# Substitutions in an antibody Fv modelled against Bdellovibrio MoaE

The binder covers a surface of Bdellovibrio MoaE, a molybdenum cofactor biosynthesis protein, that is built from helices, strands and loops and mixes hydrophobic side chains with charged ones. All structures and effects on binding described here are computational predictions, not measurements.

Target sequence: MGFIHCEITHEVLSPAKSWDLLQNNTQGAIIWFLGNVRDHNEGQKVTAITYEGISVLGENTLKKICEECHDKWGPDLDFVVVHRVGTLLVGETSIIIGVASPHRVAAYESSRYIIEQIKLRLPIWKKEHYASGKEAWLRGNSLNG

Starting Fv: VH: EVQLVQSGAEVKKPGASVKVSCKASGYTFTDLGIYWVRQAPGQGLEWIGEIDPETGETNFNEKFKSRATLTVDTSTSTAYLELSSLRSEDTAVYYCARIPFFDYWGQGTLVTVSS VL: DIQMTQSPSSLSASVGDRVTITCKASQNVDLFLAWFQQKPGKAPKGLIRSADTLESGVPSRFSGSGSGTDFTLTISSLQPEDFATYYCQQLNNLPLTFGQGTKVEIK

Modelled complex:
Amino acid sequence: MGFIHCEITHEVLSPAKSWDLLQNNTQGAIIWFLGNVRDHNEGQKVTAITYEGISVLGENTLKKICEECHDKWGPDLDFVVVHRVGTLLVGETSIIIGVASPHRVAAYESSRYIIEQIKLRLPIWKKEHYASGKEAWLRGNSLNG
Amino acid sequence: EVQLVQSGAEVKKPGASVKVSCKASGYTFTDLGIYWVRQAPGQGLEWIGEIDPETGETNFNEKFKSRATLTVDTSTSTAYLELSSLRSEDTAVYYCARIPFFDYWGQGTLVTVSS
Amino acid sequence: DIQMTQSPSSLSASVGDRVTITCKASQNVDLFLAWFQQKPGKAPKGLIRSADTLESGVPSRFSGSGSGTDFTLTISSLQPEDFATYYCQQLNNLPLTFGQGTKVEIK
């Protein structure tokens, strides 16, 4: 069975650190997705986003999603999925998803599946901080929106 | 006003099942998770499990996993805890709360298991 | 399971006193710790999440600190309404385990 690293963390995310976790000489294709905080949402200027959640509940959801990929596309897939919580400024990375596979088709299919299932299932909530001072808690992880 | 209102007290015999309801109002039910704990008389708190009303996904304390079922009915904004094969040590007040902020709790449901 | 040990088990203090309650985890739980207040006959109430973040509507006399295995709840100036039992809970590993509680009594 391939490597699975799923993490919900307050730490600043590092693409380089995630890259190092996913190194495996038996893998031929690697797909990366990075989600960053944008400076606007629905036509309004955003200054920051705060993400909250119960870390182990989120980590278990991420692990289940990765395990489903092993069932669908084979056991030799390696995954890194990390979502940051806390207050993130514009331009900071909120989520990193890495998929390594012996073959590129399984890498693409798994990456797509993980992204879509996170949108539906990951129990993260966000508070968008607008330049207007408007704020409200909403259901939504980095990929909702 | 946000409220979580639980079903009334129950008296059960060993081996029976109980189903406790937790009806939410004052917010969009599927926006926040529902978490269940219990408290035996004079004792501390023990986590049972949680459910995401949006997806129906659950997480359980392994201690209860074989006997506990968590469900939701989104049309009535109600969460349910069912606990089967009751024993006398299951006598407790059962609480629901919404997560991740723990800001609103049900009033508690006393379940008494006695022979 | 991660064991959460609170100290003290109970205490008595006067209005205006600074009260400190500690919570020790048997394993590293990072910042994933919450504090709850429970008054007799009532449901628990969330006070602090993520070790140091006050929940909405919680008075500023409450504060939390710590990371890893050692955590502290502080009430800077005890008020009559703070008579309660306080629990910590770790949220890093399943099952989500509570401390045994600390009963705070007002003299």

Numbering is sequential along each chain, rather than by an antibody scheme. Binder residues are labelled VH or VL, and all others belong to the target. Each mutant is made from, and compared with, the current lead, which at first is the starting Fv.

## 1. VL L31P

Predicted binding to the target, given VL L31P, stays level. In CDR-L1, VL Leu31 rests against the target loop residue His10, and proline does the same. A small nonpolar ring appears to serve as well as a branched chain here. The starting Fv remains the current lead.

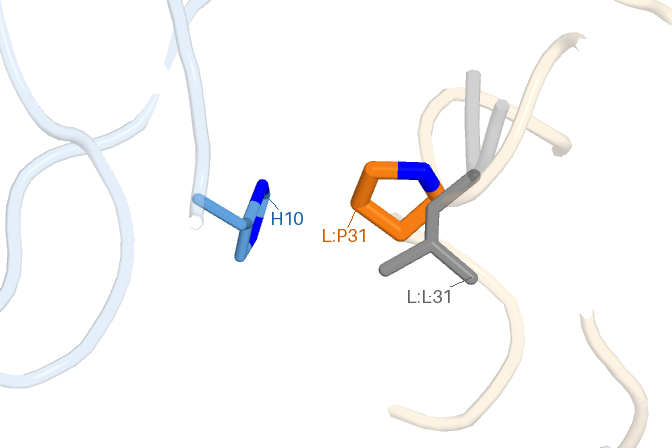
VL L31P beside target His10, with the old side chain in gray, the new one in orange and the target in blue. Dashes in these pictures mark polar contacts in a single prediction; the text goes by what most predictions agree on, which may be fewer bonds.

## 2. VH L32W

If we introduce VH L32W, we expect much tighter binding. This CDR-H1 position lies against Trp125, on a target strand, both before and after the substitution. The broad indole ring probably covers that aromatic side chain more fully than leucine can, outweighing a lost contact between VH Pro100 and Ile54. The mutant becomes the current lead.

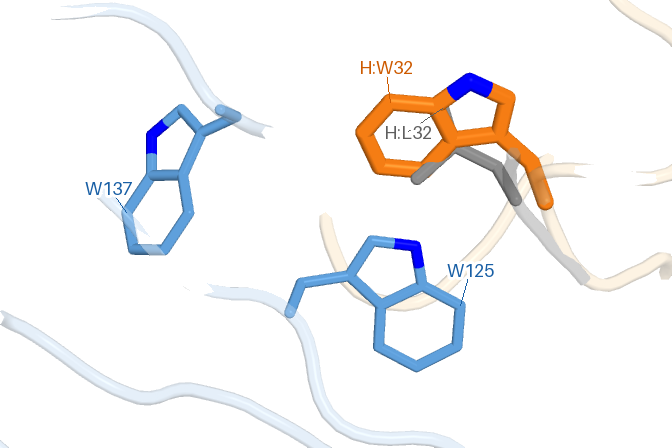
VH L32W with target Trp125 and Trp137.

## 3. VH D31F

Under VH D31F, interaction with the target is predicted to be disfavoured. The CDR-H1 backbone keeps its hydrogen bond to Trp125, and the phenyl ring adds packing against Leu138 and Arg139, while VH Pro100 loses touch with Gly53. The added packing does not pay off, perhaps because an acidic side chain better suits the neighbourhood of Arg139. VH Asp31 is retained.

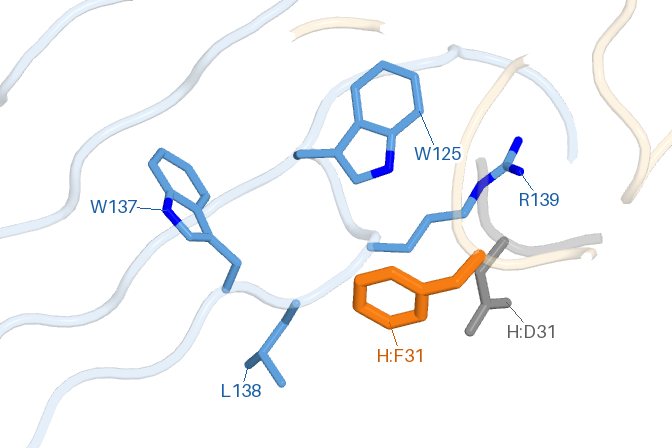
VH D31F with target Trp125, Trp137, Leu138 and Arg139.

## 4. VH F102L and VL L91V

Modelled binding, given VH F102L and VL L91V together, drops sharply. VH Phe102 in CDR-H3 and VL Leu91 in CDR-L3 both pack against Ile54. Leucine at VH 102 makes no consistent target contact, and valine at VL 91 still reaches Ile54 but lacks the backbone hydrogen bond to Ser55. Shrinking both side chains plausibly leaves Ile54 poorly enclosed, although their shares of the loss cannot be separated. Neither substitution is kept.

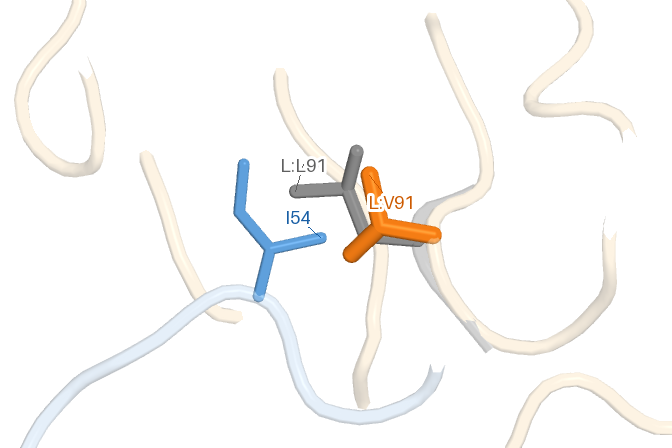
VL L91V with target Ile54.

## 5. VH W32I

With VH W32I, the prediction is much looser binding. Isoleucine only grazes Trp125, and the backbone hydrogen bond from VH Thr30 to Arg139 disappears. New packing elsewhere (VH Pro100 on Ile54, VH Phe101 on Trp125 and VL Phe32 on Ile8) fails to compensate. Leucine and isoleucine both fall well short of tryptophan, suggesting that this CDR-H1 site needs a large, flat surface as well as hydrophobicity. VH Trp32 stays.

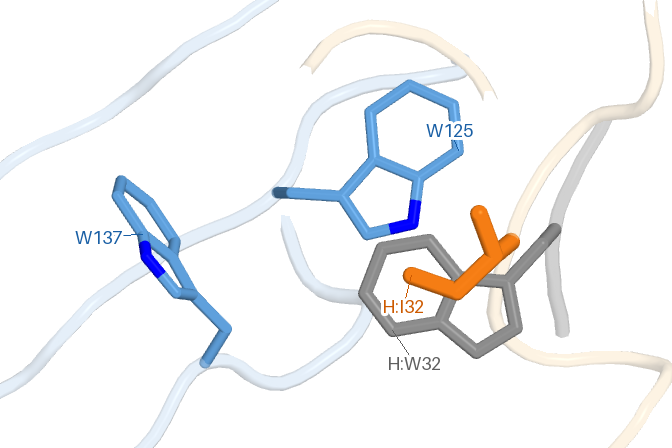
VH W32I with target Trp125 and Trp137.

## 6. VH E57H

Under VH E57H, the computed interaction is disfavoured. In CDR-H2, VH Glu57 forms a hydrogen bond to Thr61 and a salt bridge with Arg121, both in target helices. Histidine merely lies against Arg121. A mostly neutral imidazole is presumably a poor replacement for a carboxylate in this basic patch, so the current lead keeps its glutamate.

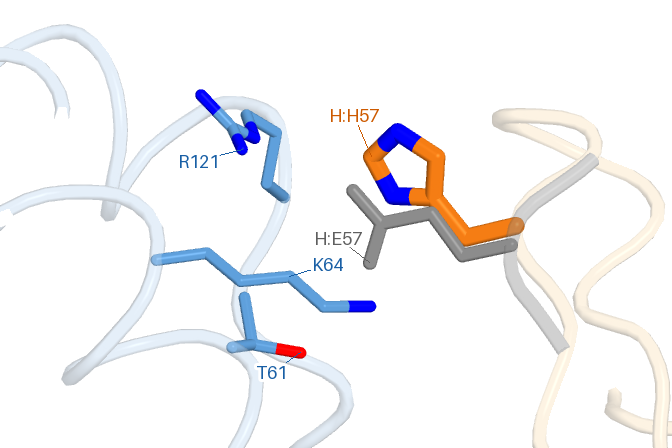
VH E57H with target Thr61, Lys64 and Arg121.

## 7. VH E54Q

Predicted binding, given VH E54Q, rises. Glutamate at this CDR-H2 position packs against Arg139 without forming a salt bridge, and glutamine preserves that packing. The VH Thr30 backbone hydrogen bond to Arg139 is lost, so the contacts do not explain the gain. One possibility is that removing an unpaired charge from an acidic loop lowers the cost of desolvation. The mutant becomes the current lead.

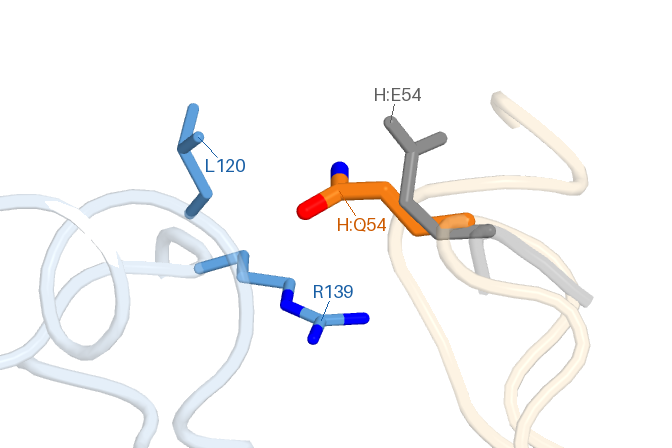
VH E54Q with target Leu120 and Arg139.

## 8. VH T58Q and VL F32R

If we introduce VH T58Q and VL F32R, we expect steady binding. The CDR-H2 position VH 58 scarcely reaches Lys64 with either side chain. In CDR-L1, arginine keeps the contact with Ser55 but trades packing on His10 and Val85 for a hydrogen bond to the Ile8 backbone and a salt bridge with Glu59. VL Leu31 also loses His10, and VL Leu91 loses its backbone hydrogen bond to Ser55. The polar gains may roughly offset these losses, and neither substitution is carried forward.

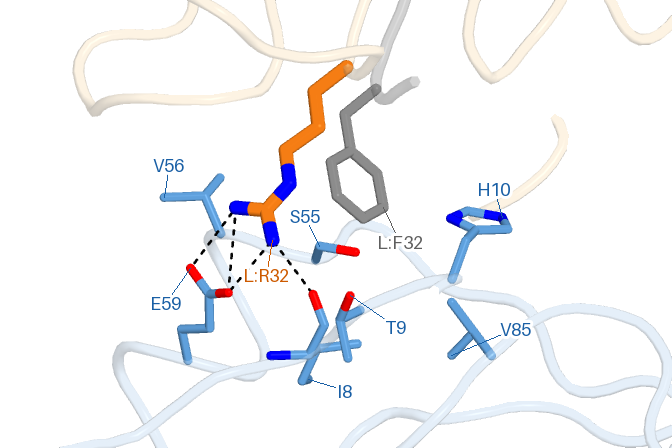
VL F32R with target Ile8, Thr9, His10, Ser55, Val56, Glu59 and Val85.

## 9. VH T58D

Under VH T58D, interaction with the target is predicted to be essentially unaffected. Aspartate, like threonine, makes only glancing contact with Lys64 and forms no salt bridge. Elsewhere, VH Pro100 regains Ile54. The position seems too peripheral for the added charge to matter, and the current lead is unchanged.

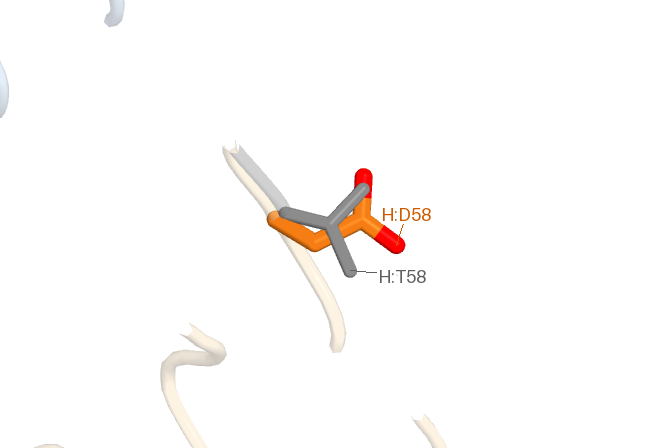
VH T58D, with no target residue close enough to be drawn.

## 10. VL L91E

Computed binding, given VL L91E, stays level. Glutamate still packs against Ile54, and a main-chain hydrogen bond with Val56 replaces the one to Ser55. Its methylene groups may supply enough nonpolar surface, while backbone bonding does not require a particular side chain. The current lead keeps VL Leu91.

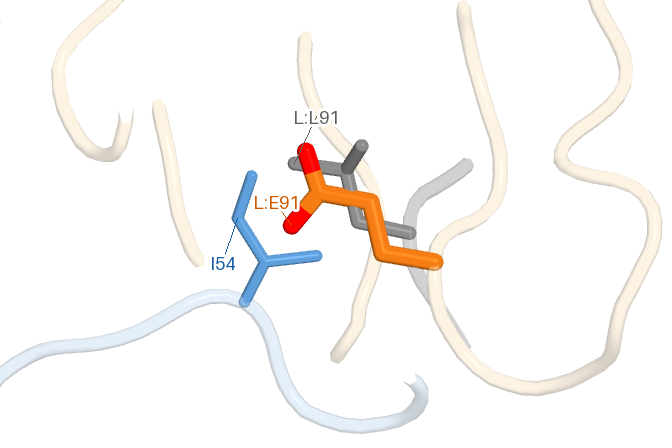
VL L91E with target Ile54.

## 11. VL L94I

With VL L94I, the model anticipates steady binding. Both isomers at this CDR-L3 position pack against the helical residue Val56. The contact appears indifferent to where the side chain branches, and the substitution is not adopted.

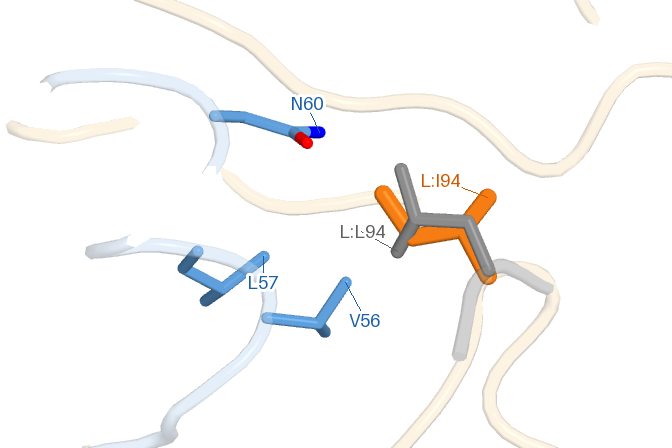
VL L94I with target Val56, Leu57 and Asn60.

## 12. VH W32F and VH P100L

Under VH W32F combined with VH P100L, the predicted interaction is strongly disfavoured. Phenylalanine in CDR-H1 still meets Trp125, and leucine in CDR-H3 adds Glu52 and Ile54 to the contacts that proline makes with Gly53 and Trp125. Contacts alone therefore do not account for the loss. The smaller ring may cover Trp125 less well, or removing proline may loosen or crowd CDR-H3, but this pair cannot distinguish those causes. Both substitutions are discarded.

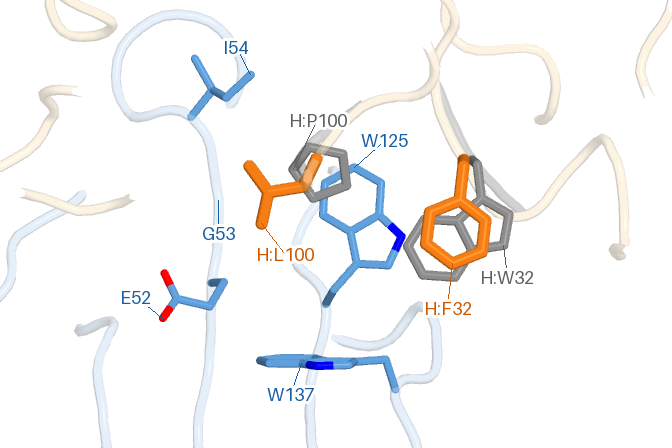
VH P100L and VH W32F with target Glu52, Gly53, Ile54, Trp125 and Trp137.

## 13. VH E50N and VL F32W

If we introduce VH E50N and VL F32W, we expect tighter binding. Asparagine in CDR-H2 keeps the contact with Leu57 while removing a charge from beside that hydrophobic residue. Tryptophan in CDR-L1 retains His10, Ser55 and Val85 and extends to Ile8. In addition, VH Pro100 packs on Ile54 and VL Leu91 gains a main-chain hydrogen bond with Val56. Either easier desolvation or broader aromatic packing could contribute, and neither substitution is tested alone. Both enter the current lead.

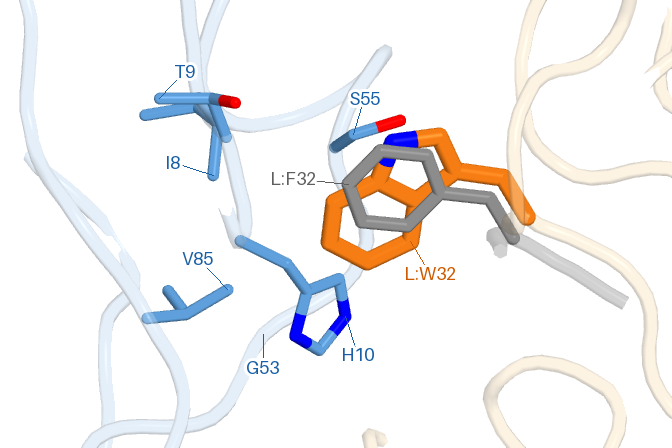
VL F32W with target Ile8, Thr9, His10, Gly53, Ser55 and Val85.

## 14. VH D52V

Modelled binding, given VH D52V, drops. VH Asp52 in CDR-H2 forms a salt bridge with Arg139, whereas valine only brushes Pro123 and Arg139. VH Gln54 picks up a hydrogen bond to that arginine, and VL Leu91 loses its backbone bond to Ser55. The neutral hydrogen bond seems an inadequate replacement for the ion pair, and the aspartate is retained.

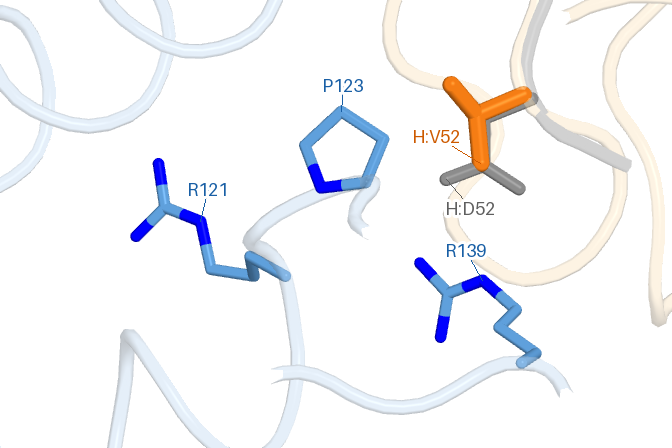
VH D52V with target Arg121, Pro123 and Arg139.

## Final design and target preferences

The best design carries VH L32W, VH E50N, VH E54Q and VL F32W. It is predicted to bind far better than the starting Fv, with a confidently modelled interface.

Final Fv: VH: EVQLVQSGAEVKKPGASVKVSCKASGYTFTDWGIYWVRQAPGQGLEWIGNIDPQTGETNFNEKFKSRATLTVDTSTSTAYLELSSLRSEDTAVYYCARIPFFDYWGQGTLVTVSS VL: DIQMTQSPSSLSASVGDRVTITCKASQNVDLWLAWFQQKPGKAPKGLIRSADTLESGVPSRFSGSGSGTDFTLTISSLQPEDFATYYCQQLNNLPLTFGQGTKVEIK

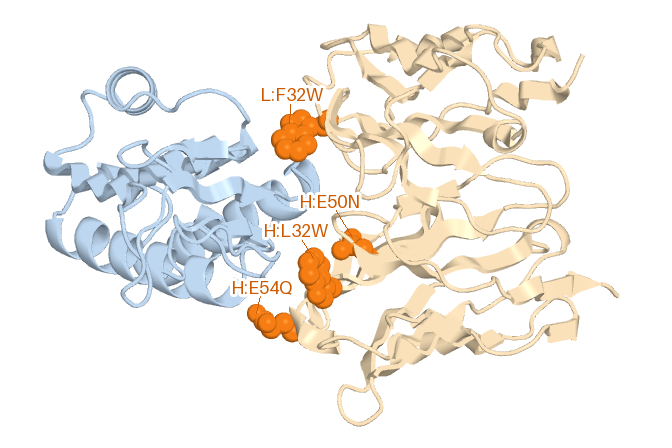
The final complex, with the target in pale blue, the binder in pale orange and side chains that differ from the start as orange spheres.

The predictions favour tryptophan at VH 32, against Trp125 and Trp137, most clearly. They also favour keeping VH Pro100, VH Phe102 and VL Leu91 around Ile54, although the losses there come from paired substitutions and VL 91 tolerates glutamate. Tryptophan at VL 32, spanning Ile8, His10, Ser55 and Val85, is favoured in combination with a neutral VH Asn50 beside Leu57.

Acidic side chains are preferred where they form ion pairs: VH Asp52 with Arg139, and VH Glu57 with Arg121 or, in the final model, Lys64. At VH 54, where glutamate forms no such pair, glutamine is preferred. VL 31, VL 94 and VH 58 accept the replacements tried without predicted benefit. The models argue against aliphatic residues at VH 32, phenylalanine at VH 31, shrinking VH 102 and VL 91 together, and removing the carboxylates at VH 52 or VH 57.